The target is an XRE family transcriptional regulator from Bifidobacterium: MSNLPAIEVAKRATHDTRNRVLLSKTKMTSIADASNRNRMTIAKWLDGDDMSLAAFVAAQQLSGGDPVKTLADALAGKEVA

The starting binder is an antibody Fv: VH: QVQLQESGPGLVKPSETLSLTCTVSGFSIRRSYWHWVRQAPGKGLEWLGVIVFLGNTTYNTPFTSRLTISVDTSKNQFSLKLSSVTAADTAVYYCARDFDDVLEHWGQGTLVTVSS VL: EIVLTQSPDFQSVTPKEKVTITCRASQSVSDDLHWYQQKPDQSPKLLIKHASTLESGIPSRFSGSGSGTDFTLTINSLEAEDAATYYCQQDYDDPYTFGQGTKLEIK

Here is the predicted structure of the unmutated complex.
């Protein structure tokens, strides 16, 4: 298995999630509600390189993604489109 | 610092196609929603549509047959084409950025006049 | 389509007075209601987002309130530079729509 640093895996997963949210037009408020966070925190995390596990799962599920597959791809070092 | 700048011809003849480009500086076009909004002289704001970096669009209903919004990620630009224009399409056209569900950044606008 | 109706269409106000502008939505937009200021020959400028959150850099004399269908923009102690047209806008549902605008003049 690849020895990618955890922060690099998180960055790849976060960036995939941001792309999915943008492409699906998933509202920040929906992600915030599903993860019990405020909207500003969700926006900050999606525009960054890391996020909480709950927000990640919520954003993936609401945007039509698969959080398990997204993490697997990030661990394998797959480039984010 | 995010900057948006509209460009294109200021005068278009009736029945022809209005074509505008918004150039985005200081920010990657891949990271937001990109909108077109227009304002006829002395009138209010009218939302035209939105595009995201892979080309997915949503158009305001009256424009679905005449409006095409496109994106060129390599140039960090997105564009508007409005076919079969009439005098009613005379307006200031704005491009705008949206990420947190609001139109936070706007271009300065460009006046397009439709005249014979 | 969600129609936003602003009131009043026009208001002439003395400096330092309190100004209230309302926006009524034809159906609930939750808190997805935003306020913009537009001065002559300028692009719109975001003032209040999500009904009540003040945009960074906007003076604290501006505030917003409401949810659902009834929303208010308040300007406490109006200043000369506040002469402008004000628009509400919703993005709760497609298409995005704007109110018809409220023009403020200062005497």
């Amino acid at each position: 298995m690849s020895n990618l640093p955890a922060i690099e895996v998180a960055k790849r997963a976060t960036h995939d999630t941001r792309n999915r949210v943008l492409l699906s037009k998933t509202k920040m408020t929906s992600i915030a509600d599903a993860s019990n966070r405020n909207r500003m925190t969700i926006a900050k995390w999606l525009d960054g390189d890391d996020m909480s596990l709950a927000a990640f799962v919520a954003a993936q599920q609401l945007s039509g993604g698969d959080p398990v597959k997204t993490l697997a791809d990030a661990l394998a070092g797959k480039e984010v489109a | 610092q995010v900057q948006l700048q509209e460009s294109g011809p200021g005068l278009v003849k009736p029945s022809e196609t209005l074509s505008l480009t918004c150039t985005v500086s200081g920010f990657s076009i891949r990271r937001s929603y990109w909108h077109w909004v227009r304002q006829a002289p002395g009138k209010g704001l009218e939302w035209l549509g939105v595009i995201v970096f892979l080309g997915n669009t949503t158009y305001n209903t009256p424009f679905t047959s005449r409006l095409t919004i496109s994106v060129d990620t390599s140039k960090n630009q997105f564009s508007l084409k409005l076919s079969s224009v009439t005098a009613a399409d005379t307006a200031v056209y704005y491009c705008a950025r949206d990420f947190d569900d609001v139109l936070e950044h706007w271009g300065q606008g460009t006046l397009v006049t439709v005249s014979s | 389509e969600i129609v936003l109706t602003q009131s009043p269409d026009f208001q002439s106000v003395t400096p330092k007075e309190k100004v209230t502008i309302t926006c009524r939505a034809s159906q609930s937009v939750s808190d997805d209601l935003h306020w913009y200021q537009q001065k002559p020959d300028q692009s719109p400028k975001l003032l209040i987002k999500h009904a009540s959150t003040l945009e960074s850099g906007i003076p604290s004399r501006f505030s917003g309130s409401g949810s659902g269908t009834d929303f208010t923009l308040t300007i406490n102690s109006l200043e000369a530079e506040d002469a402008a047209t004000y628009y509400c806008q919703q993005d709760y549902d497609d298409p995005y729509t704007f109110g018809q605008g409220t023009k403020l003049e200062i005497k």

The site is largely helical. It offers nonpolar side chains, including L22, L23, A43 and L46, alongside the polar N19 and the charged R18, K25, K27, R39 and D47. Target residues carry no prefix, while H: and L: mark the binder's heavy and light chains, each numbered sequentially.

At the start, H:F99 in CDR-H3 lies against R18, L22, M28, A43, L46 and D47. CDR-H2 covers L23, H:Y33 rests on L22 and K25, and salt bridges join H:R31 to D47 and L:D31 to R39. All structures and outcomes here are computational predictions, untested by experiment.

## Variant 1: H:V52F and H:F99Y

With H:V52F and H:F99Y, predicted affinity is far lower than for the starting design. The original valine sits against L22 and L23, and the original phenylalanine occupies a largely nonpolar patch. Extra bulk or a new hydroxyl could be hard to accommodate, but the variant cannot be placed reliably on the target, so the cause remains open.

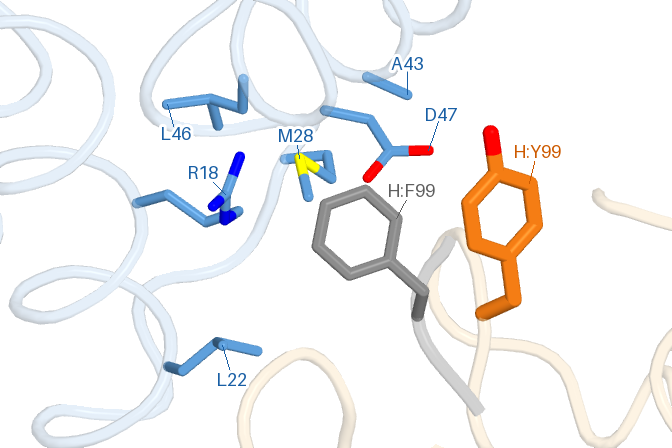
H:F99Y overlaid on the earlier pose, with the old side chain gray, the new one orange, and target residues including L22, A43 and L46 blue. Only one of the repeated predictions is pictured each time, with dashes for its possible hydrogen bonds; the discussion ignores those that don't recur across predictions.

## Variant 2: H:F53H

H:F53H is predicted to boost binding, and it becomes the running best. The phenylalanine lay against N19 and L23, whereas the histidine only grazes N19, L22 and A81. Nearby, H:L54 gains contact with N19 and H:N56 with L23. A smaller, more polar ring may suit the surroundings of N19 and let the rest of the loop settle closer.

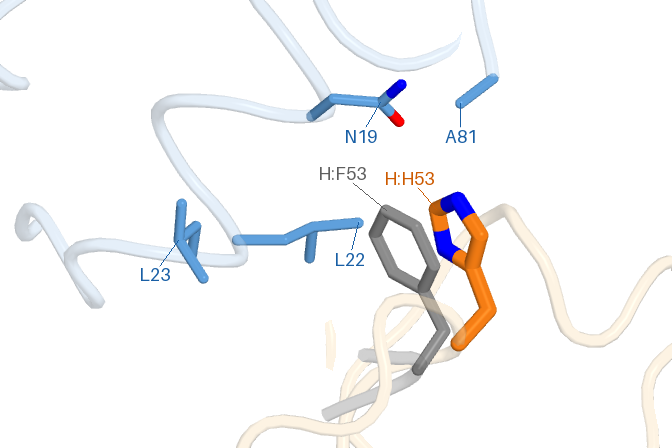
H:F53H beside target residues N19, L22, L23 and A81.

## Variant 3: H:R31K and H:D100A

Adding H:R31K and H:D100A gives higher predicted affinity, and both are carried forward. Lysine keeps the arginine's salt bridge to D47 and its hydrogen bond to that residue's backbone. It also lies along R18 without the close approach of positive charges seen before, which plausibly eases repulsion.

H:A100 makes only glancing contacts where the aspartate rested on A43. Elsewhere, H:F27 meets D47 and H:D101 meets K27, while H:F99 loses L22, M28 and L46. Either mutation could account for the gain.

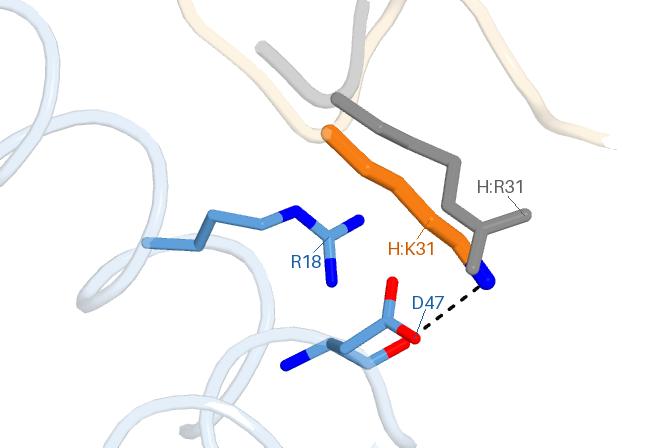
H:R31K with target residues R18 and D47.

## Variant 4: H:N56E, H:D98S and L:Y92D

Together, H:N56E, H:D98S and L:Y92D are predicted to boost binding, and all three join the running best. L:D92 forms a backbone hydrogen bond with K27, which the tyrosine only brushed, and its negative charge should suit that lysine. H:E56 stays against L23, and position H:98 has no lasting target contact before or after.

H:F99 now engages R18, L22 and L46 again, while H:F27 and H:D101 give up contacts. CDR-H3 may have reseated, although no single mutation can be credited.

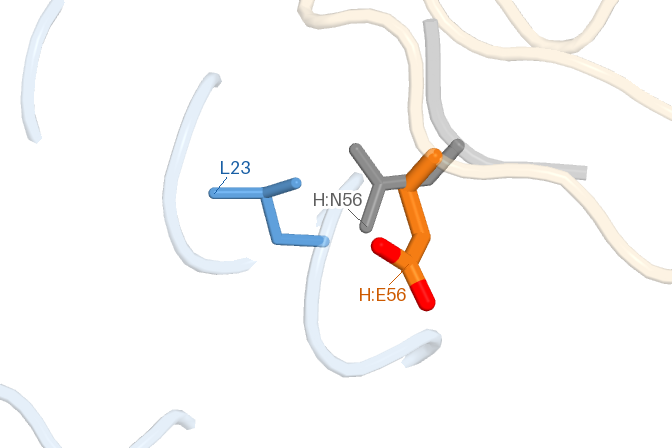
H:N56E next to target residue L23.

## Variant 5: H:K31S and L:D94Y

Predicted affinity is much lower after H:K31S and L:D94Y. In the running best, H:K31 pairs with D47 and L:D94 with K25. The short, neutral serine only skims D47, and the tyrosine lies against K25 without balancing its charge. A hydrogen bond that H:H53 makes to N19 in the running best also disappears, as does that from L:D91 to K27. A new salt bridge between L:D92 and K27 apparently cannot compensate.

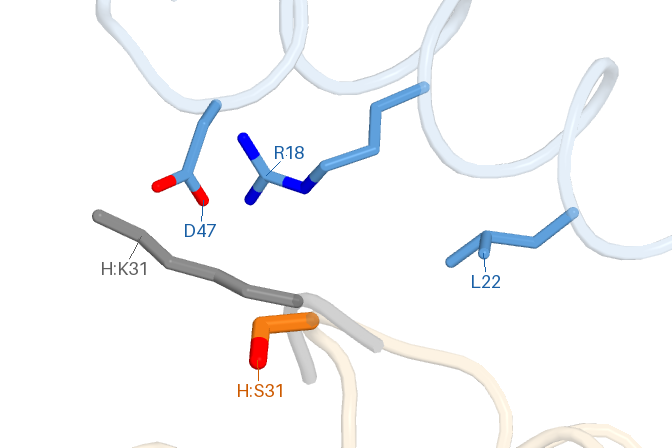
H:K31S among target residues R18, L22 and D47.

## Variant 6: H:R30S and H:K31R

The pair H:R30S and H:K31R is predicted to diminish binding sharply. Arginine at H:31 holds D47 as lysine does, but again puts its charge close to R18. Position H:30 touches the target only lightly with either side chain, and H:H53 loses its bond to N19. The result fits a preference for lysine at H:31, though the serine may share responsibility.

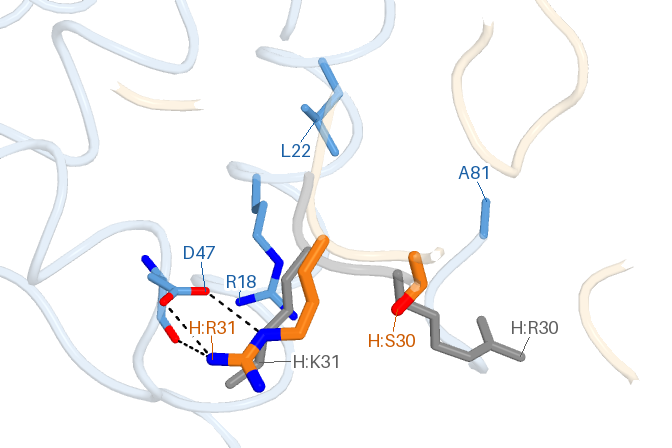
H:K31R and H:R30S with target residues R18, L22, D47 and A81.

## Variant 7: H:L54D, H:F99L and L:D94R

Combining H:L54D, H:F99L and L:D94R leaves predicted affinity far lower. No dependable model of the complex emerges, so only the former contacts offer clues. Aspartate puts a charge where leucine met N19 and L23, leucine replaces the broad ring at H:99, and arginine reverses the charge that paired with K25. Any of these could be costly.

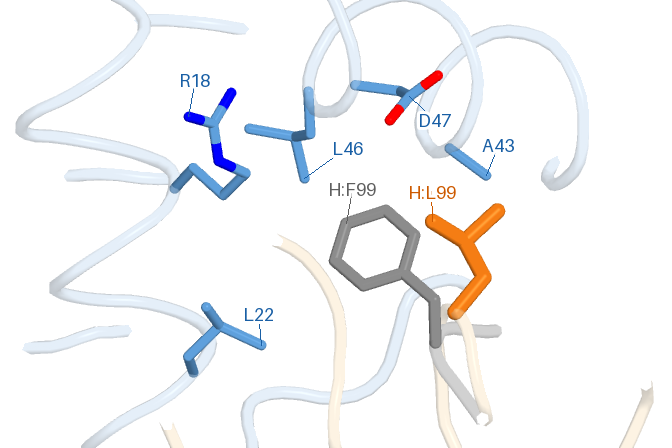
H:F99L superimposed on the earlier pose, with target residues R18, L22, A43, L46 and D47.

## Variant 8: H:V52Y

On its own, H:V52Y is predicted to diminish binding greatly. Locally the tyrosine looks productive, keeping the valine's contact with L22, reaching L23 and hydrogen bonding to N19. However, the binder shifts on the target: H:Y33 loses its hold on V21 and K25, and H:H53 its bond to N19. The ring seems too large to fit without displacing its neighbors.

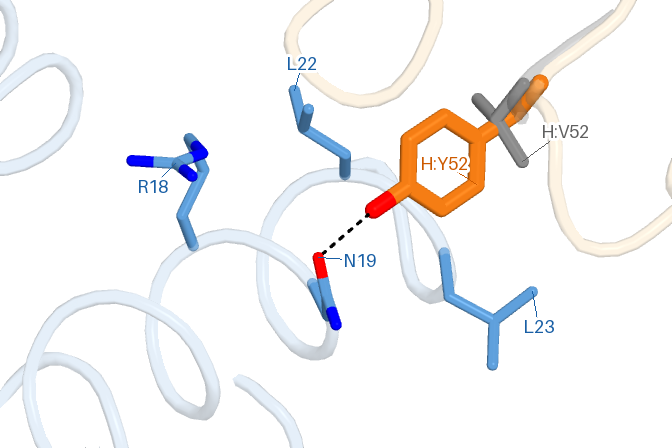
H:V52Y with target residues R18, N19, L22 and L23.

## Variant 9: H:F99K and L:D92Q

The variant carrying H:F99K and L:D92Q has much lower predicted affinity. Lysine trades the ring's contacts with R18, L22, A43 and L46 for a salt bridge to D47. Meanwhile H:K31 loses its own bridge to D47, so nonpolar contact appears to be spent on a mere change of partner. L:Q92 also lacks the aspartate's backbone hydrogen bond with K27.

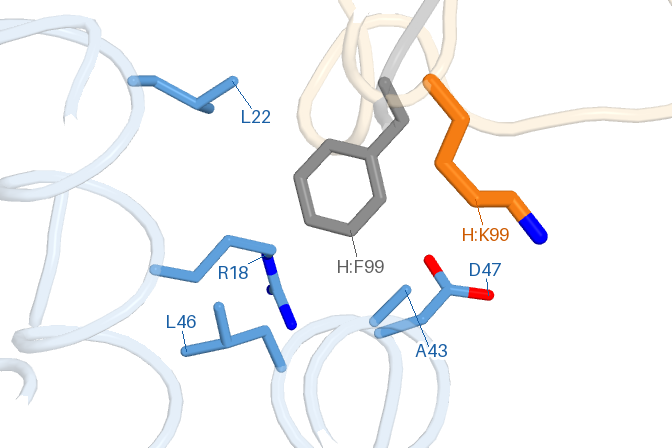
H:F99K among target residues R18, L22, A43, L46 and D47.

## Variant 10: H:K31R, H:L54T and H:E56K

H:K31R, H:L54T and H:E56K together are predicted to diminish binding substantially. Arginine once more brings like charges close at R18. Threonine retains L23 but loses the leucine's contact with N19, and H:K56 hydrogen bonds to the backbone of L23, where glutamate rested against that residue. Repulsion and reduced nonpolar coverage may both outweigh the new bond.

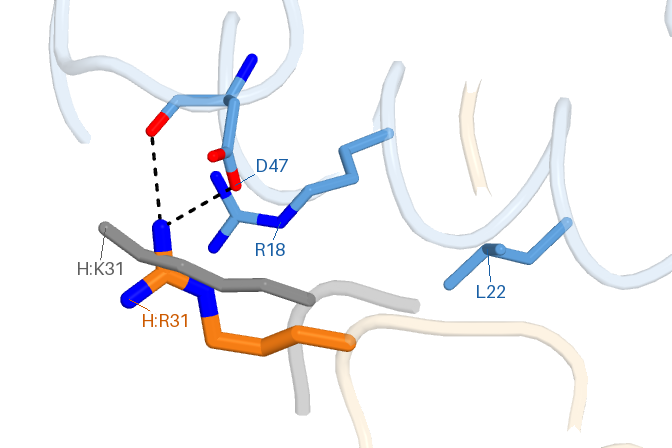
H:K31R beside target residues R18, L22 and D47.

## Variant 11: H:R30G and H:H53A

With H:R30G and H:H53A, predicted affinity is far lower. Alanine cannot make the histidine's hydrogen bond to N19 and has no persistent contact of its own. Glycine keeps only a faint touch on L22 and may loosen CDR-H1, which would fit the loss of the H:K31 salt bridge and of the contact between H:Y33 and K25.

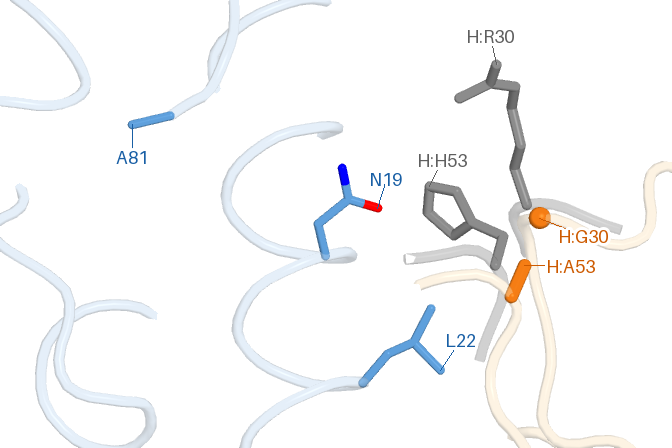
H:R30G and H:H53A with target residues N19, L22 and A81.

## Variant 12: H:L54I

H:L54I is predicted to diminish binding by a wide margin. Isoleucine contacts N19 and L23 just as leucine does, but the adjacent H:H53 loses its hydrogen bond to N19. Branching closer to the backbone may nudge the loop out of position, although the contacts hardly explain so large an effect.

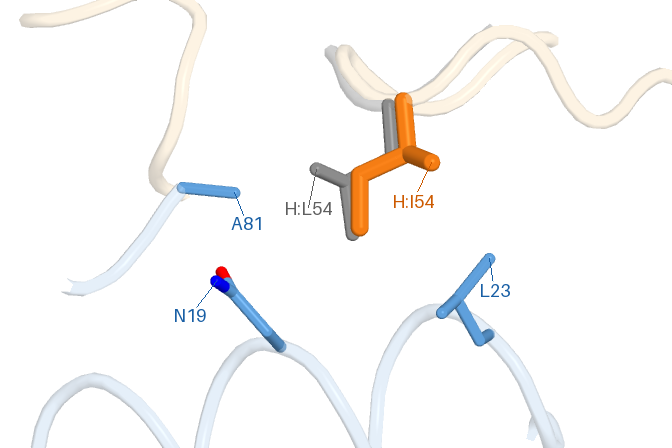
H:L54I near target residues N19, L23 and A81.

## Variant 13: H:K31Y, H:Y33E and H:L54H

Predicted affinity is much lower for H:K31Y, H:Y33E and H:L54H. The bound arrangement is too uncertain to show new contacts. The mutations remove the charge that paired with D47, the ring that covered L22 and K25, and the aliphatic side chain on L23, and their effects cannot be separated.

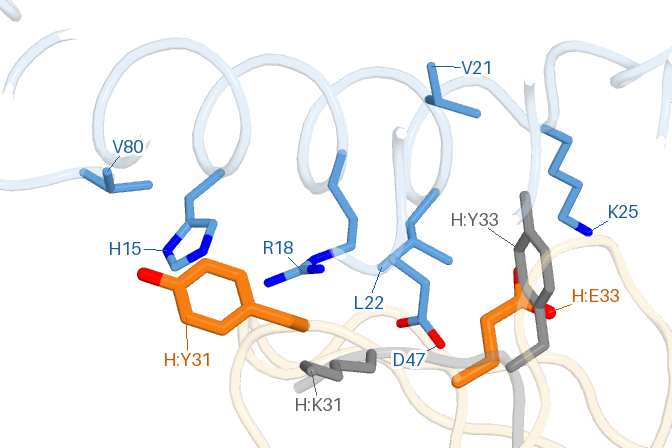
H:K31Y and H:Y33E with target residues including R18, V21, L22, K25 and D47.

## Variant 14: H:Y33Q

The single mutation H:Y33Q gives far lower predicted affinity. Tyrosine hydrogen bonds to the V21 backbone while lying across L22 and K25. Glutamine still touches L22 and bonds to its backbone, but lets go of V21 and K25. H:F99 also loses R18, and L:D92 its bond with K27, despite gains at H:V52 and L:D91. A flexible amide seems a poor substitute for a rigid ring that both covers surface and positions a hydroxyl.

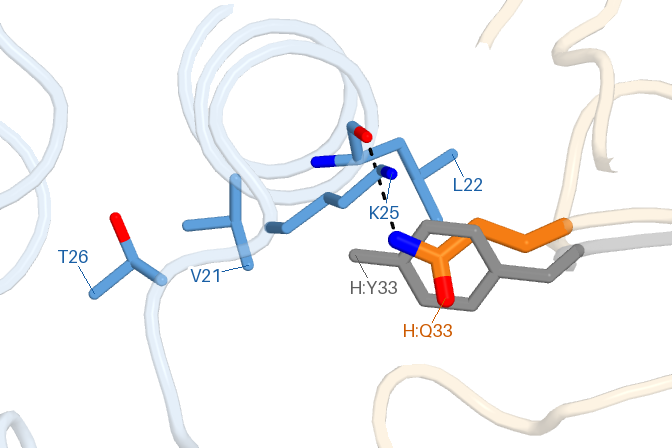
H:Y33Q with target residues V21, L22, K25 and T26.

## Variant 15: L:D32F and L:D92Y

L:D32F with L:D92Y is predicted to diminish binding. Phenylalanine settles against K27 and T29, where aspartate only grazed K27, while tyrosine at L:92 forfeits the backbone hydrogen bond. Both mutations remove negative charge near K27, which may cost more than the added aromatic contact returns.

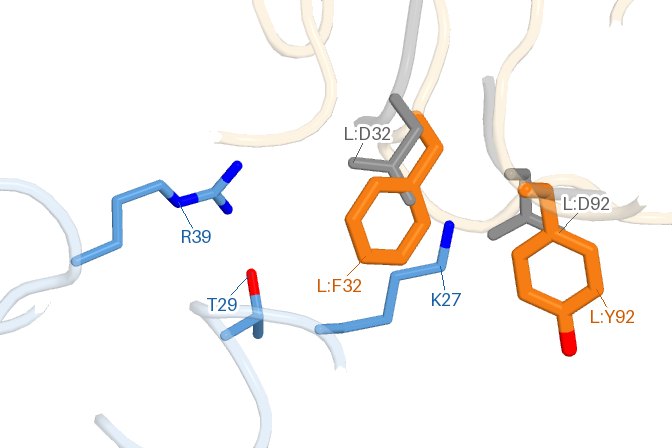
L:D32F and L:D92Y beside target residues K27, T29 and R39.

## Variant 16: H:V52I, L:D32E and L:D92R

After H:V52I, L:D32E and L:D92R, predicted affinity is essentially unchanged, and the running best stands. Isoleucine keeps L22 and extends to L23, while L:E32 retains its charge and lightly touches K27, T29 and R39. L:R92 loses the backbone bond with K27. Gains and losses may cancel, but an acid at L:92 is evidently dispensable in this combination.

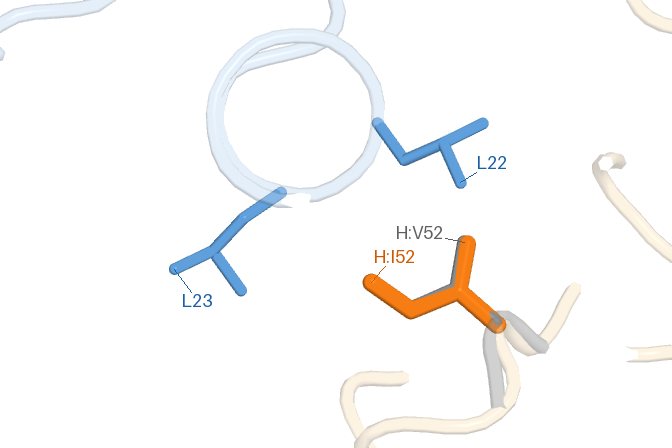
H:V52I with target residues L22 and L23.

## Variant 17: H:V50T

H:V50T leaves predicted affinity about the same and is not carried forward. Valine only brushes K25, and the similarly shaped threonine makes no consistent contact. There seems to be little interaction here to lose.

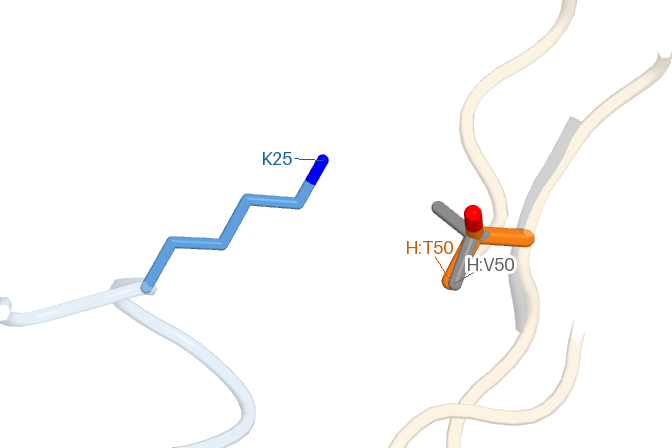
H:V50T and target residue K25.

## Variant 18: H:Y33R, H:L54R and H:F99Y

The combination of H:Y33R, H:L54R and H:F99Y is predicted to diminish binding severely. H:R33 bonds to the backbones of V21 and L22 but leaves K25, and H:R54 keeps L23 but leaves N19. H:Y99 bonds to the backbones of A43 and D47 while losing R18 and L46. The hydrogen bonds of H:H53 and L:D92 also vanish. New polar contacts must repay the cost of shedding water, and here they apparently fail to offset the disturbed fit.

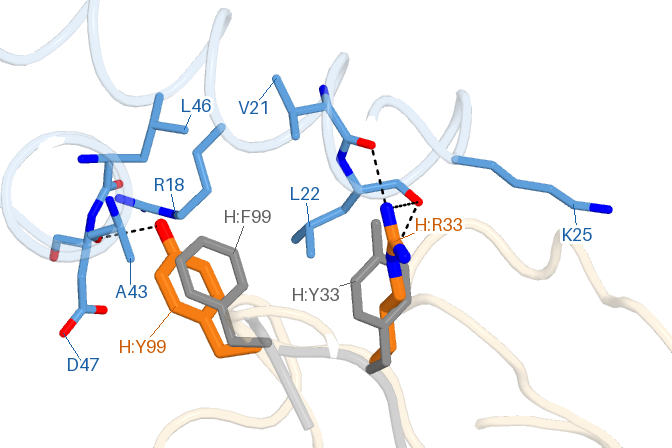
H:F99Y and H:Y33R with target residues including V21, L22, K25, A43 and D47.

## What the target favors

The best design overall is variant 4, with far higher predicted affinity than the start. It carries H:R31K, H:F53H, H:N56E, H:D98S, H:D100A and L:Y92D: VH: QVQLQESGPGLVKPSETLSLTCTVSGFSIRKSYWHWVRQAPGKGLEWLGVIVHLGETTYNTPFTSRLTISVDTSKNQFSLKLSSVTAADTAVYYCARSFADVLEHWGQGTLVTVSS VL: EIVLTQSPDFQSVTPKEKVTITCRASQSVSDDLHWYQQKPDQSPKLLIKHASTLESGIPSRFSGSGSGTDFTLTINSLEAEDAATYYCQQDDDDPYTFGQGTKLEIK

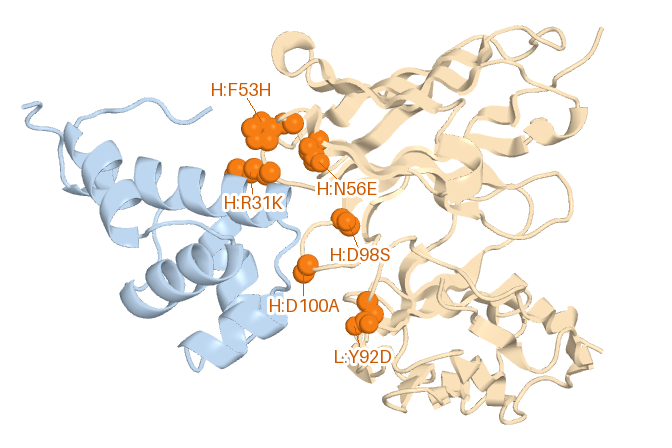
The final complex, with the target pale blue, the binder pale orange and the side chains that differ from the start as orange spheres.

The predictions favor a closely fitted nonpolar center. Phenylalanine at H:99 covers R18, L22, A43 and L46, although its replacements all come with other mutations. Single mutations give firmer support for tyrosine at H:33 across V21, L22 and K25, a compact aliphatic side chain at H:52 on L22, histidine at H:53 beside N19, and leucine at H:54 on N19 and L23.

Around this center, they favor complementary polar groups. Lysine at H:31 pairs with D47, L:D94 and H:T58 engage K25, and L:D31 and L:H50 hold R39, though the last three binder positions are never varied. L:D91 and L:D92 make backbone hydrogen bonds with K27, and there appears to be some latitude at L:92 and H:50.

The predictions argue against an aromatic ring at H:52, isoleucine at H:54, arginine at H:31 close to R18, and removing the charged partners of D47 and K25. They also disfavor trading the ring contacts of H:Y33 or H:F99 for new hydrogen bonds or salt bridges.